The target is peptide deformylase from Amedibacillus dolichus.

Target sequence: MRPAVGIAAIQLGIPKKMLAVVVPDEEGNSQEFALANARIVSESVQLSYLKNGEGCLSVEKEHQGLVPRHARITVKAYDLLQDKEITIKASDYLAIVLQHEIDHFSGTLFYDRINQNDPWHAEKDSIIIE

Starting nanobody sequence: QVQLQESGGGLVQPGGSLRLSCTASESSPVILAMGWYRQISGKERELVARIFPGLGEIDYSDSVKGRFTITRDNTKNTVYLQMNSLKRGDTAVYYCNAFLIFLSRLENIWGQGTQVTVSS

In silico complex, binder last:
Amino acid sequence: MRPAVGIAAIQLGIPKKMLAVVVPDEEGNSQEFALANARIVSESVQLSYLKNGEGCLSVEKEHQGLVPRHARITVKAYDLLQDKEITIKASDYLAIVLQHEIDHFSGTLFYDRINQNDPWHAEKDSIIIE
Amino acid sequence: QVQLQESGGGLVQPGGSLRLSCTASESSPVILAMGWYRQISGKERELVARIFPGLGEIDYSDSVKGRFTITRDNTKNTVYLQMNSLKRGDTAVYYCNAFLIFLSRLENIWGQGTQVTVSS
């Protein structure tokens, strides 16, 4: 079973706008972020989806369907690893994971975003990520 | 694998003091949150005190405010809980907890617990 690649503090019962992610970069090396007060400051019109949908450690019921995400985002946050404000330009898998974790700050879960009329619908000209 | 080493528990009279310590076993984990919970017999585990080093914030439960103080030694990955004016109701097993990044893994780690007994 694959370990979680991201977690928001609220999922551990910690009521803080904190998240951490560990995802591979384009070269296969681990990218690590531990962020406070992360917020999306720009986002693409183009959407992306994980091919098989999303899951969450805090959600027991299976919710199948494509979760629409922006294909590219810019995030501003306080980086707990570097102890300073940073700007992250994210695409592909990192963009999806960051949007998933930031949603927790407002109590939004991945299945809240699935198209209830057609759960596997992907918008035209979107990106499907394996 | 990071482990938490706890110490400082024991038996004390009401009004007395104890100091708990908890040290992460590996060098250079990134501590996101670290602190103490307790389990009073027959009750669920509850927060006592927790420090968020990167945020500069500390949480205390209402039942310990003004009596307990959490501090952190940055150089040793150690937190301390100074417990003053202890009451019989503070009798519990105290668990260290840390949420951290180590070797590119997100970990939420618990110590094995230390008994604090306040009795006359």

All structures and binding effects here are computed, not measured.

## Round 1: L55E

Does L55E make a stronger binder, a weaker one, or no change? A weaker one, the prediction says. Leu55, in the binder's CDR2 loop (numbering is sequential along each chain), rests against the target's Met18 and Leu80. The mutant cannot be placed reliably, but a charge probably suits these greasy neighbours poorly. The starting nanobody remains the working design.

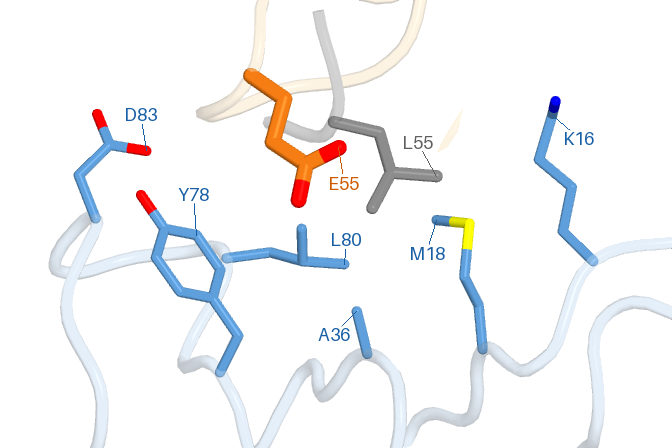
L55E, with the old side chain gray, the new one orange, and target residues including Met18 and Leu80 blue. Each close-up shows one of several predicted models, with close polar atoms joined by dashes; a bond that most other predictions lack is treated as absent in the text.

## Round 2: V30L and F99A

How do V30L and F99A affect the thermodynamic favourability of binding? It is predicted to fall, so neither is kept. Binder Val30 touches target Leu81, and Phe99 in CDR3 lies against target Ile7 and Leu12. The new contacts are uncertain. Losing the ring could leave a hydrophobic gap, though either mutation may be responsible.

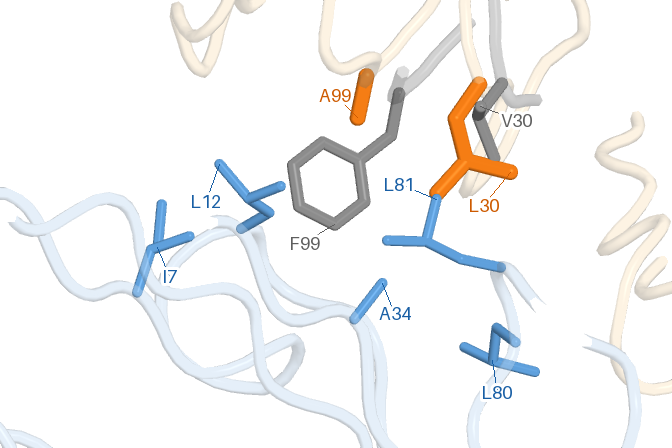
V30L and F99A, with target Ile7, Leu12 and Leu81.

## Round 3: V30L and S104T

Which way does affinity move with V30L and S104T? Downward, as modelled, and both are dropped. Binder Val30 meets target Leu81, while binder Ser104 hydrogen-bonds to target Glu32. Each replacement adds a carbon and might crowd its site, but there is no dependable structure to confirm this.

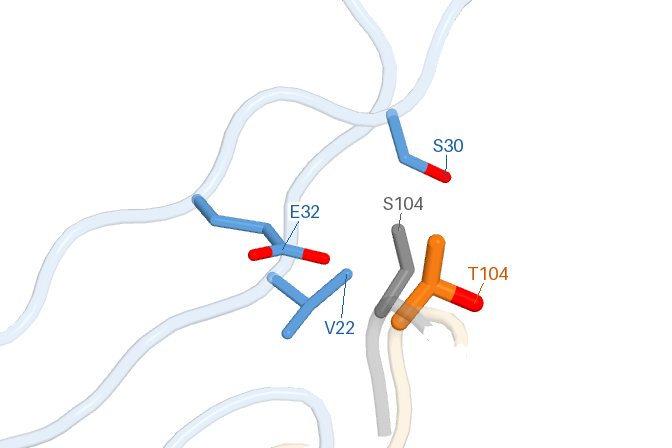
S104T, with target Val22, Ser30 and Glu32.

## Round 4: R50I and L103H

How does the variant with R50I and L103H bind compared with the working design? It is predicted to bind more tightly, and becomes the working design. Binder Ile50 touches target Ile14, as arginine did, while position 103 has no lasting contact before or after.

Elsewhere, binder Tyr37 gains a hydrogen bond to the backbone of target Leu12, and binder Leu55 loses target Met18. The new bond may help, but neither mutation can be credited alone.

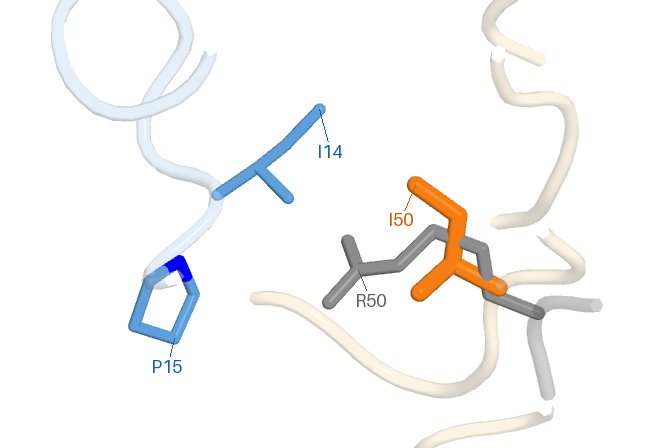
R50I, with target Ile14 and Pro15.

## Round 5: E57R

Is the E57R mutant stronger, weaker or unchanged? Much weaker in the prediction, so Glu57 stays. This binder glutamate forms a salt bridge with target Lys16. Arginine's placement is uncertain, but reversing the charge would be expected to turn attraction into repulsion.

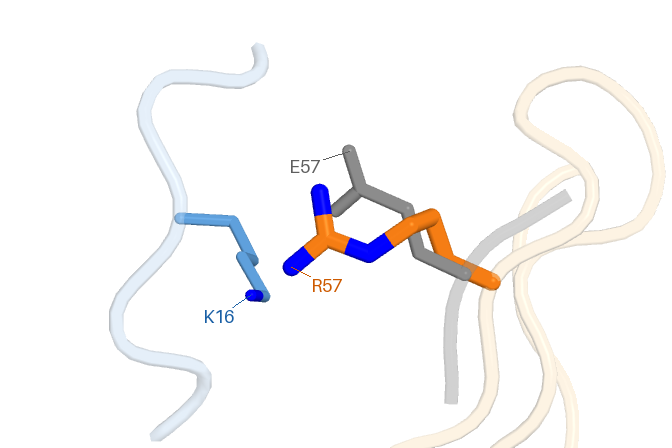
E57R, with target Lys16.

## Round 6: I50Y

What does I50Y do to the favourability of binding? Computed binding is about the same, and Ile50 is retained. Both side chains lean on target Ile14, which suggests that this contact accepts quite different shapes.

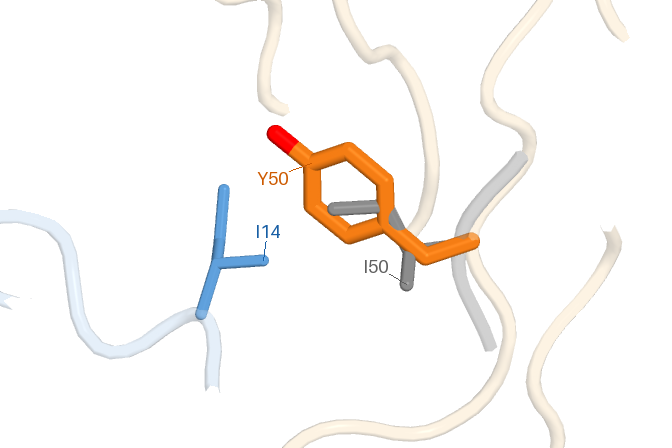
I50Y, with target Ile14.

## Round 7: L32I, I50L, S104T and I109Y

Where does affinity go with L32I, I50L, S104T and I109Y? Predicted affinity drops sharply, and none is kept. Binder Leu32, Ile50 and Ser104 engage target Ala34, Ile14 and Glu32 respectively, while binder Ile109 has no regular partner. No reliable complex emerges. S104T also appeared in round 3, making it a suspect without isolating it.

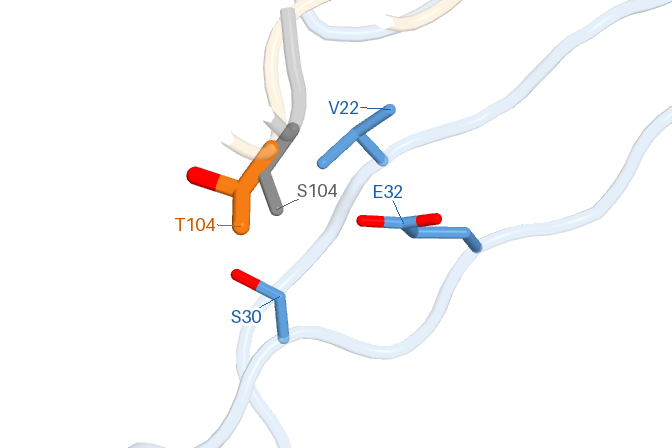
S104T, with target Val22, Ser30 and Glu32.

## Round 8: L106F

How does the L106F variant compare with the working design? It is modelled to bind far more weakly and is set aside. Binder Leu106 nestles among target Gly6, Ile7, Ala20 and Val22. Phenylalanine is also hydrophobic, so the likely trouble is its larger, rigid ring, although the mutant's contacts are unresolved.

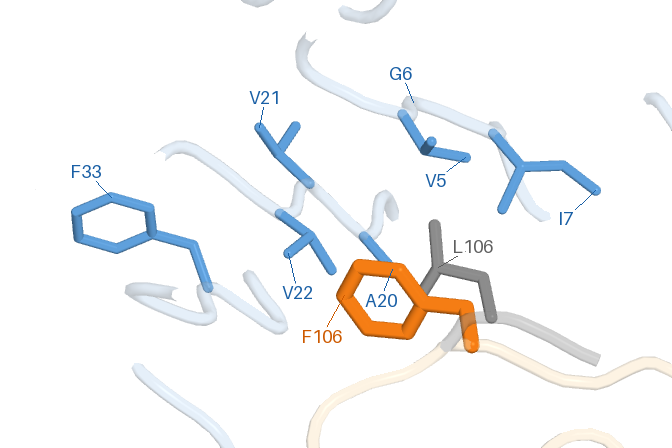
L106F, with target Gly6, Ile7, Ala20 and Val22.

## Round 9: L55Y, F99V, I101V and L106M

Do L55Y, F99V, I101V and L106M strengthen binding, weaken it or leave it alone? They are predicted to weaken it greatly, and all are discarded. Binder Phe99 currently meets target Ile7, Leu12, Met18 and Ala20, sharing a patch with binder Leu106. Binder Leu55 touches target Leu80, and Ile101 only grazes the target. Reshaping so much hydrophobic surface may spoil the fit, but no trustworthy structure shows how.

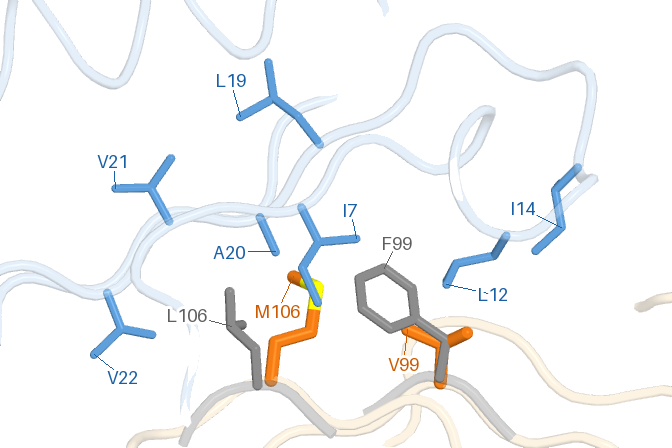
L106M and F99V laid onto the earlier design's pose, with target Ile7, Leu12, Ala20 and Val22.

## Round 10: F52L, F99L, I101R and L106E

How favourable is binding after F52L, F99L, I101R and L106E? Far less favourable, by computation, so the working design stands. Binder Phe52 covers target Ile14, Lys16 and Met18. The mutations remove its ring and that of Phe99, while putting charges in or near the hydrophobic CDR3 contact. Burying binder Glu106 could be costly, though the mutant's arrangement is unknown and the blame cannot be divided.

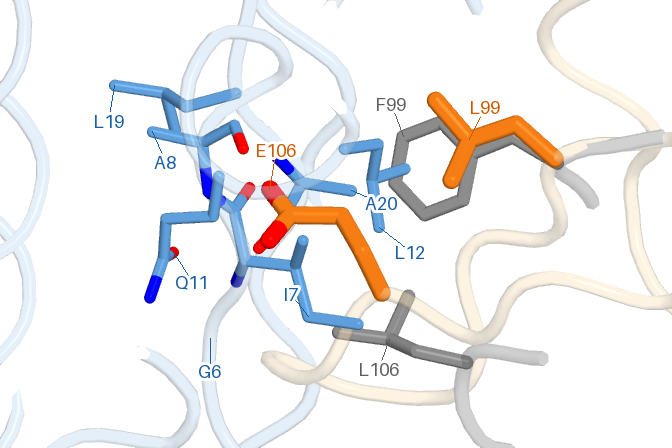
L106E and F99L laid onto the earlier design's pose, with target Gly6, Ile7, Leu12 and Ala20.

## Round 11: L55I

In which direction does L55I move affinity? Downward in the prediction, so Leu55 stays. Isoleucine keeps the contact with target Leu80 and adds target Met18, but binder Asp59 loses its salt bridge to target Lys16. Branching nearer the backbone may shift the loop, costing more than the added contact repays.

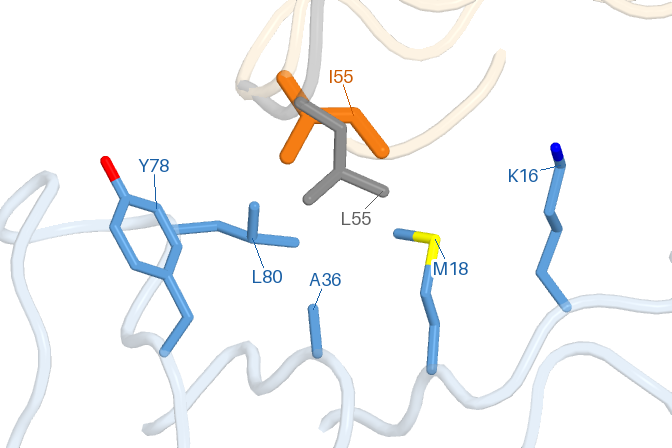
L55I, with target Lys16, Met18 and Leu80.

## Round 12: G54K

How tightly does the G54K variant bind beside the working design? About equally, as modelled, and it is not adopted. Binder Gly54 just brushes target Tyr78, Leu80 and Asp83, whereas lysine settles against Leu80. Binder Leu55 regains target Met18, but binder Leu106 loses target Val22, so the changes may cancel.

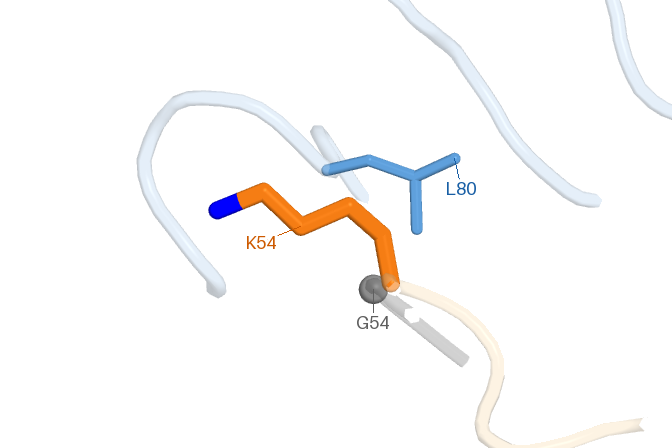
G54K, with target Leu80.

## Round 13: F99L and S104L

Do F99L and S104L give a stronger binder, a weaker one, or neither? A much weaker one is predicted, and both are dropped. Leucine at binder position 99 offers less surface to target Ile7, Leu12, Met18 and Ala20. At 104, its side chain cannot hydrogen-bond to target Glu32. Either loss could matter, as the mutant has no well-defined placement.

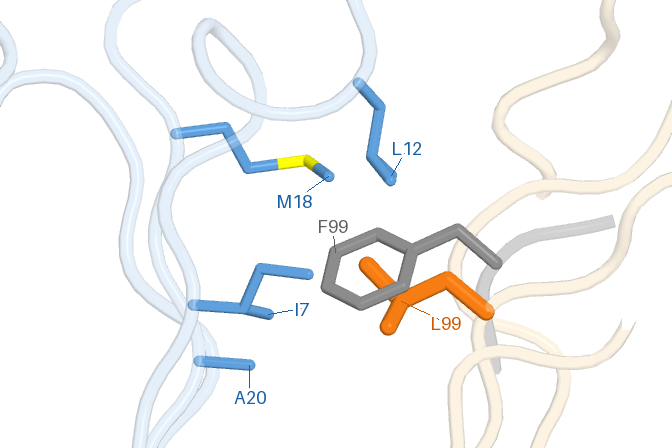
F99L, with target Ile7, Leu12, Met18 and Ala20.

## Round 14: S104R

How does the favourability of binding respond to S104R? It is predicted to go down, so Ser104 remains. Arginine might seem a natural partner for target Glu32, yet it lies against target Ser30 instead, and serine's hydrogen bond to Glu32 disappears. The geometry apparently suits a short donor.

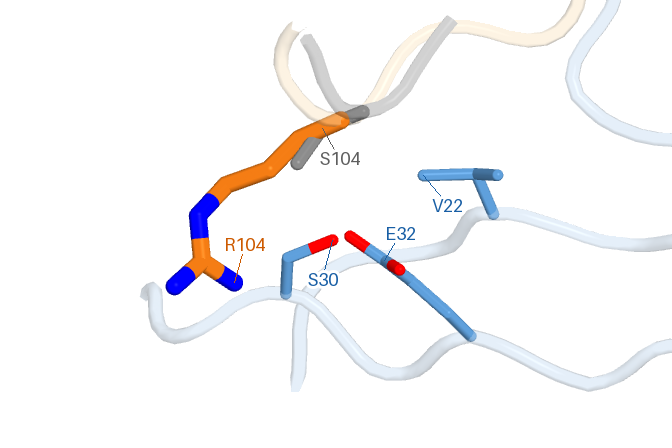
S104R, with target Val22, Ser30 and Glu32.

## Round 15: L55F and S104T

Which way do L55F and S104T take affinity? Steeply downward, by prediction, and neither is kept. The mutations add bulk beside target Leu80 and Glu32 respectively, and the resulting complex is too uncertain to read. Every variant containing S104T has fared worse, but always alongside other mutations.

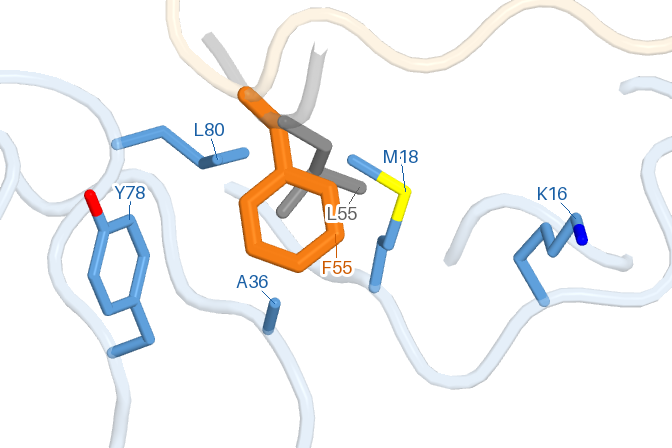
L55F, with target Met18, Tyr78 and Leu80.

## Round 16: L106I

How does the L106I variant bind relative to the working design? Far more tightly in the prediction, and it becomes the working design. Binder Ile106 keeps target Gly6, Ile7, Ala20 and Val22, and also reaches Val21. Since leucine and isoleucine are the same size, shape probably explains the gain.

Elsewhere, binder Tyr37 moves its hydrogen bond from the backbone of target Leu12 to that of Gly13. Binder Leu47 and Leu55 pick up target Pro15 and Lys16 respectively.

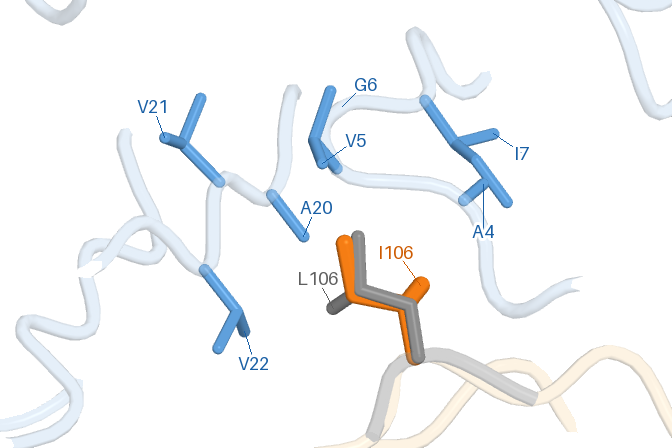
L106I, with target Gly6, Ile7, Ala20, Val21 and Val22.

## Round 17: V30S, I50R, F52I and R105Q

Is the binder stronger, weaker or unchanged with V30S, I50R, F52I and R105Q? Stronger, as computed, and all are carried forward. Binder Ser30 only skims target Leu81, where valine made firmer contact. Binder Arg50 keeps target Ile14, while Ile52 gives up that residue but retains target Lys16 and Met18. Binder Gln105 loses arginine's faint contact with target Pro3.

Binder Ser104 gains a hydrogen bond to target Ser30, but the contacts just acquired by binder Tyr37, Leu47 and Leu55 vanish. These contacts do not clearly explain the gain.

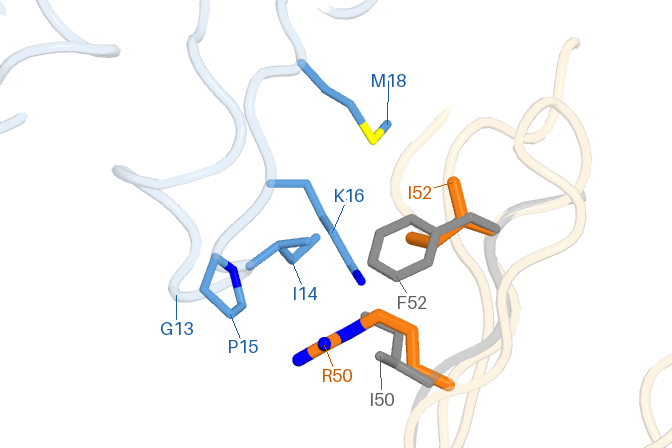
F52I and I50R, with target Ile14, Lys16 and Met18.

## What this target wants

The round 17 design is the best overall, with a confidently modelled interface and far better predicted binding than the start. It carries V30S, F52I, L103H, R105Q and L106I, with position 50 back at arginine.

Final sequence: QVQLQESGGGLVQPGGSLRLSCTASESSPSILAMGWYRQISGKERELVARIIPGLGEIDYSDSVKGRFTITRDNTKNTVYLQMNSLKRGDTAVYYCNAFLIFHSQIENIWGQGTQVTVSS

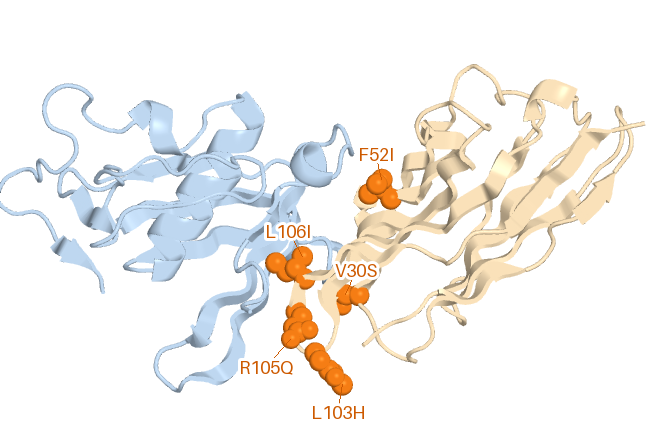
The final complex, with the target pale blue, the binder pale orange and side chains that differ from the start as orange spheres.

The predictions favour a closely fitted hydrophobic CDR3: Phe99 against the target surface around Ile7, Leu12 and Ala20, and Ile106 among target Gly6, Ile7 and Ala20 to Val22. Beside these, they favour a small polar Ser104, hydrogen-bonded to target Ser30 and Glu32.

In CDR2, they favour Leu55 against target Met18 and Leu80, a hydrophobic residue at 52, and acidic Glu57 and Asp59 paired with target Lys16. Binder positions 50 and 54 appear more forgiving.

They disfavour arginine at binder positions 57 and 104, phenylalanine at 106, and glutamate or isoleucine at 55. Shrinking Phe99 or putting threonine at 104 also looks unpromising, though that evidence comes only from combined mutations.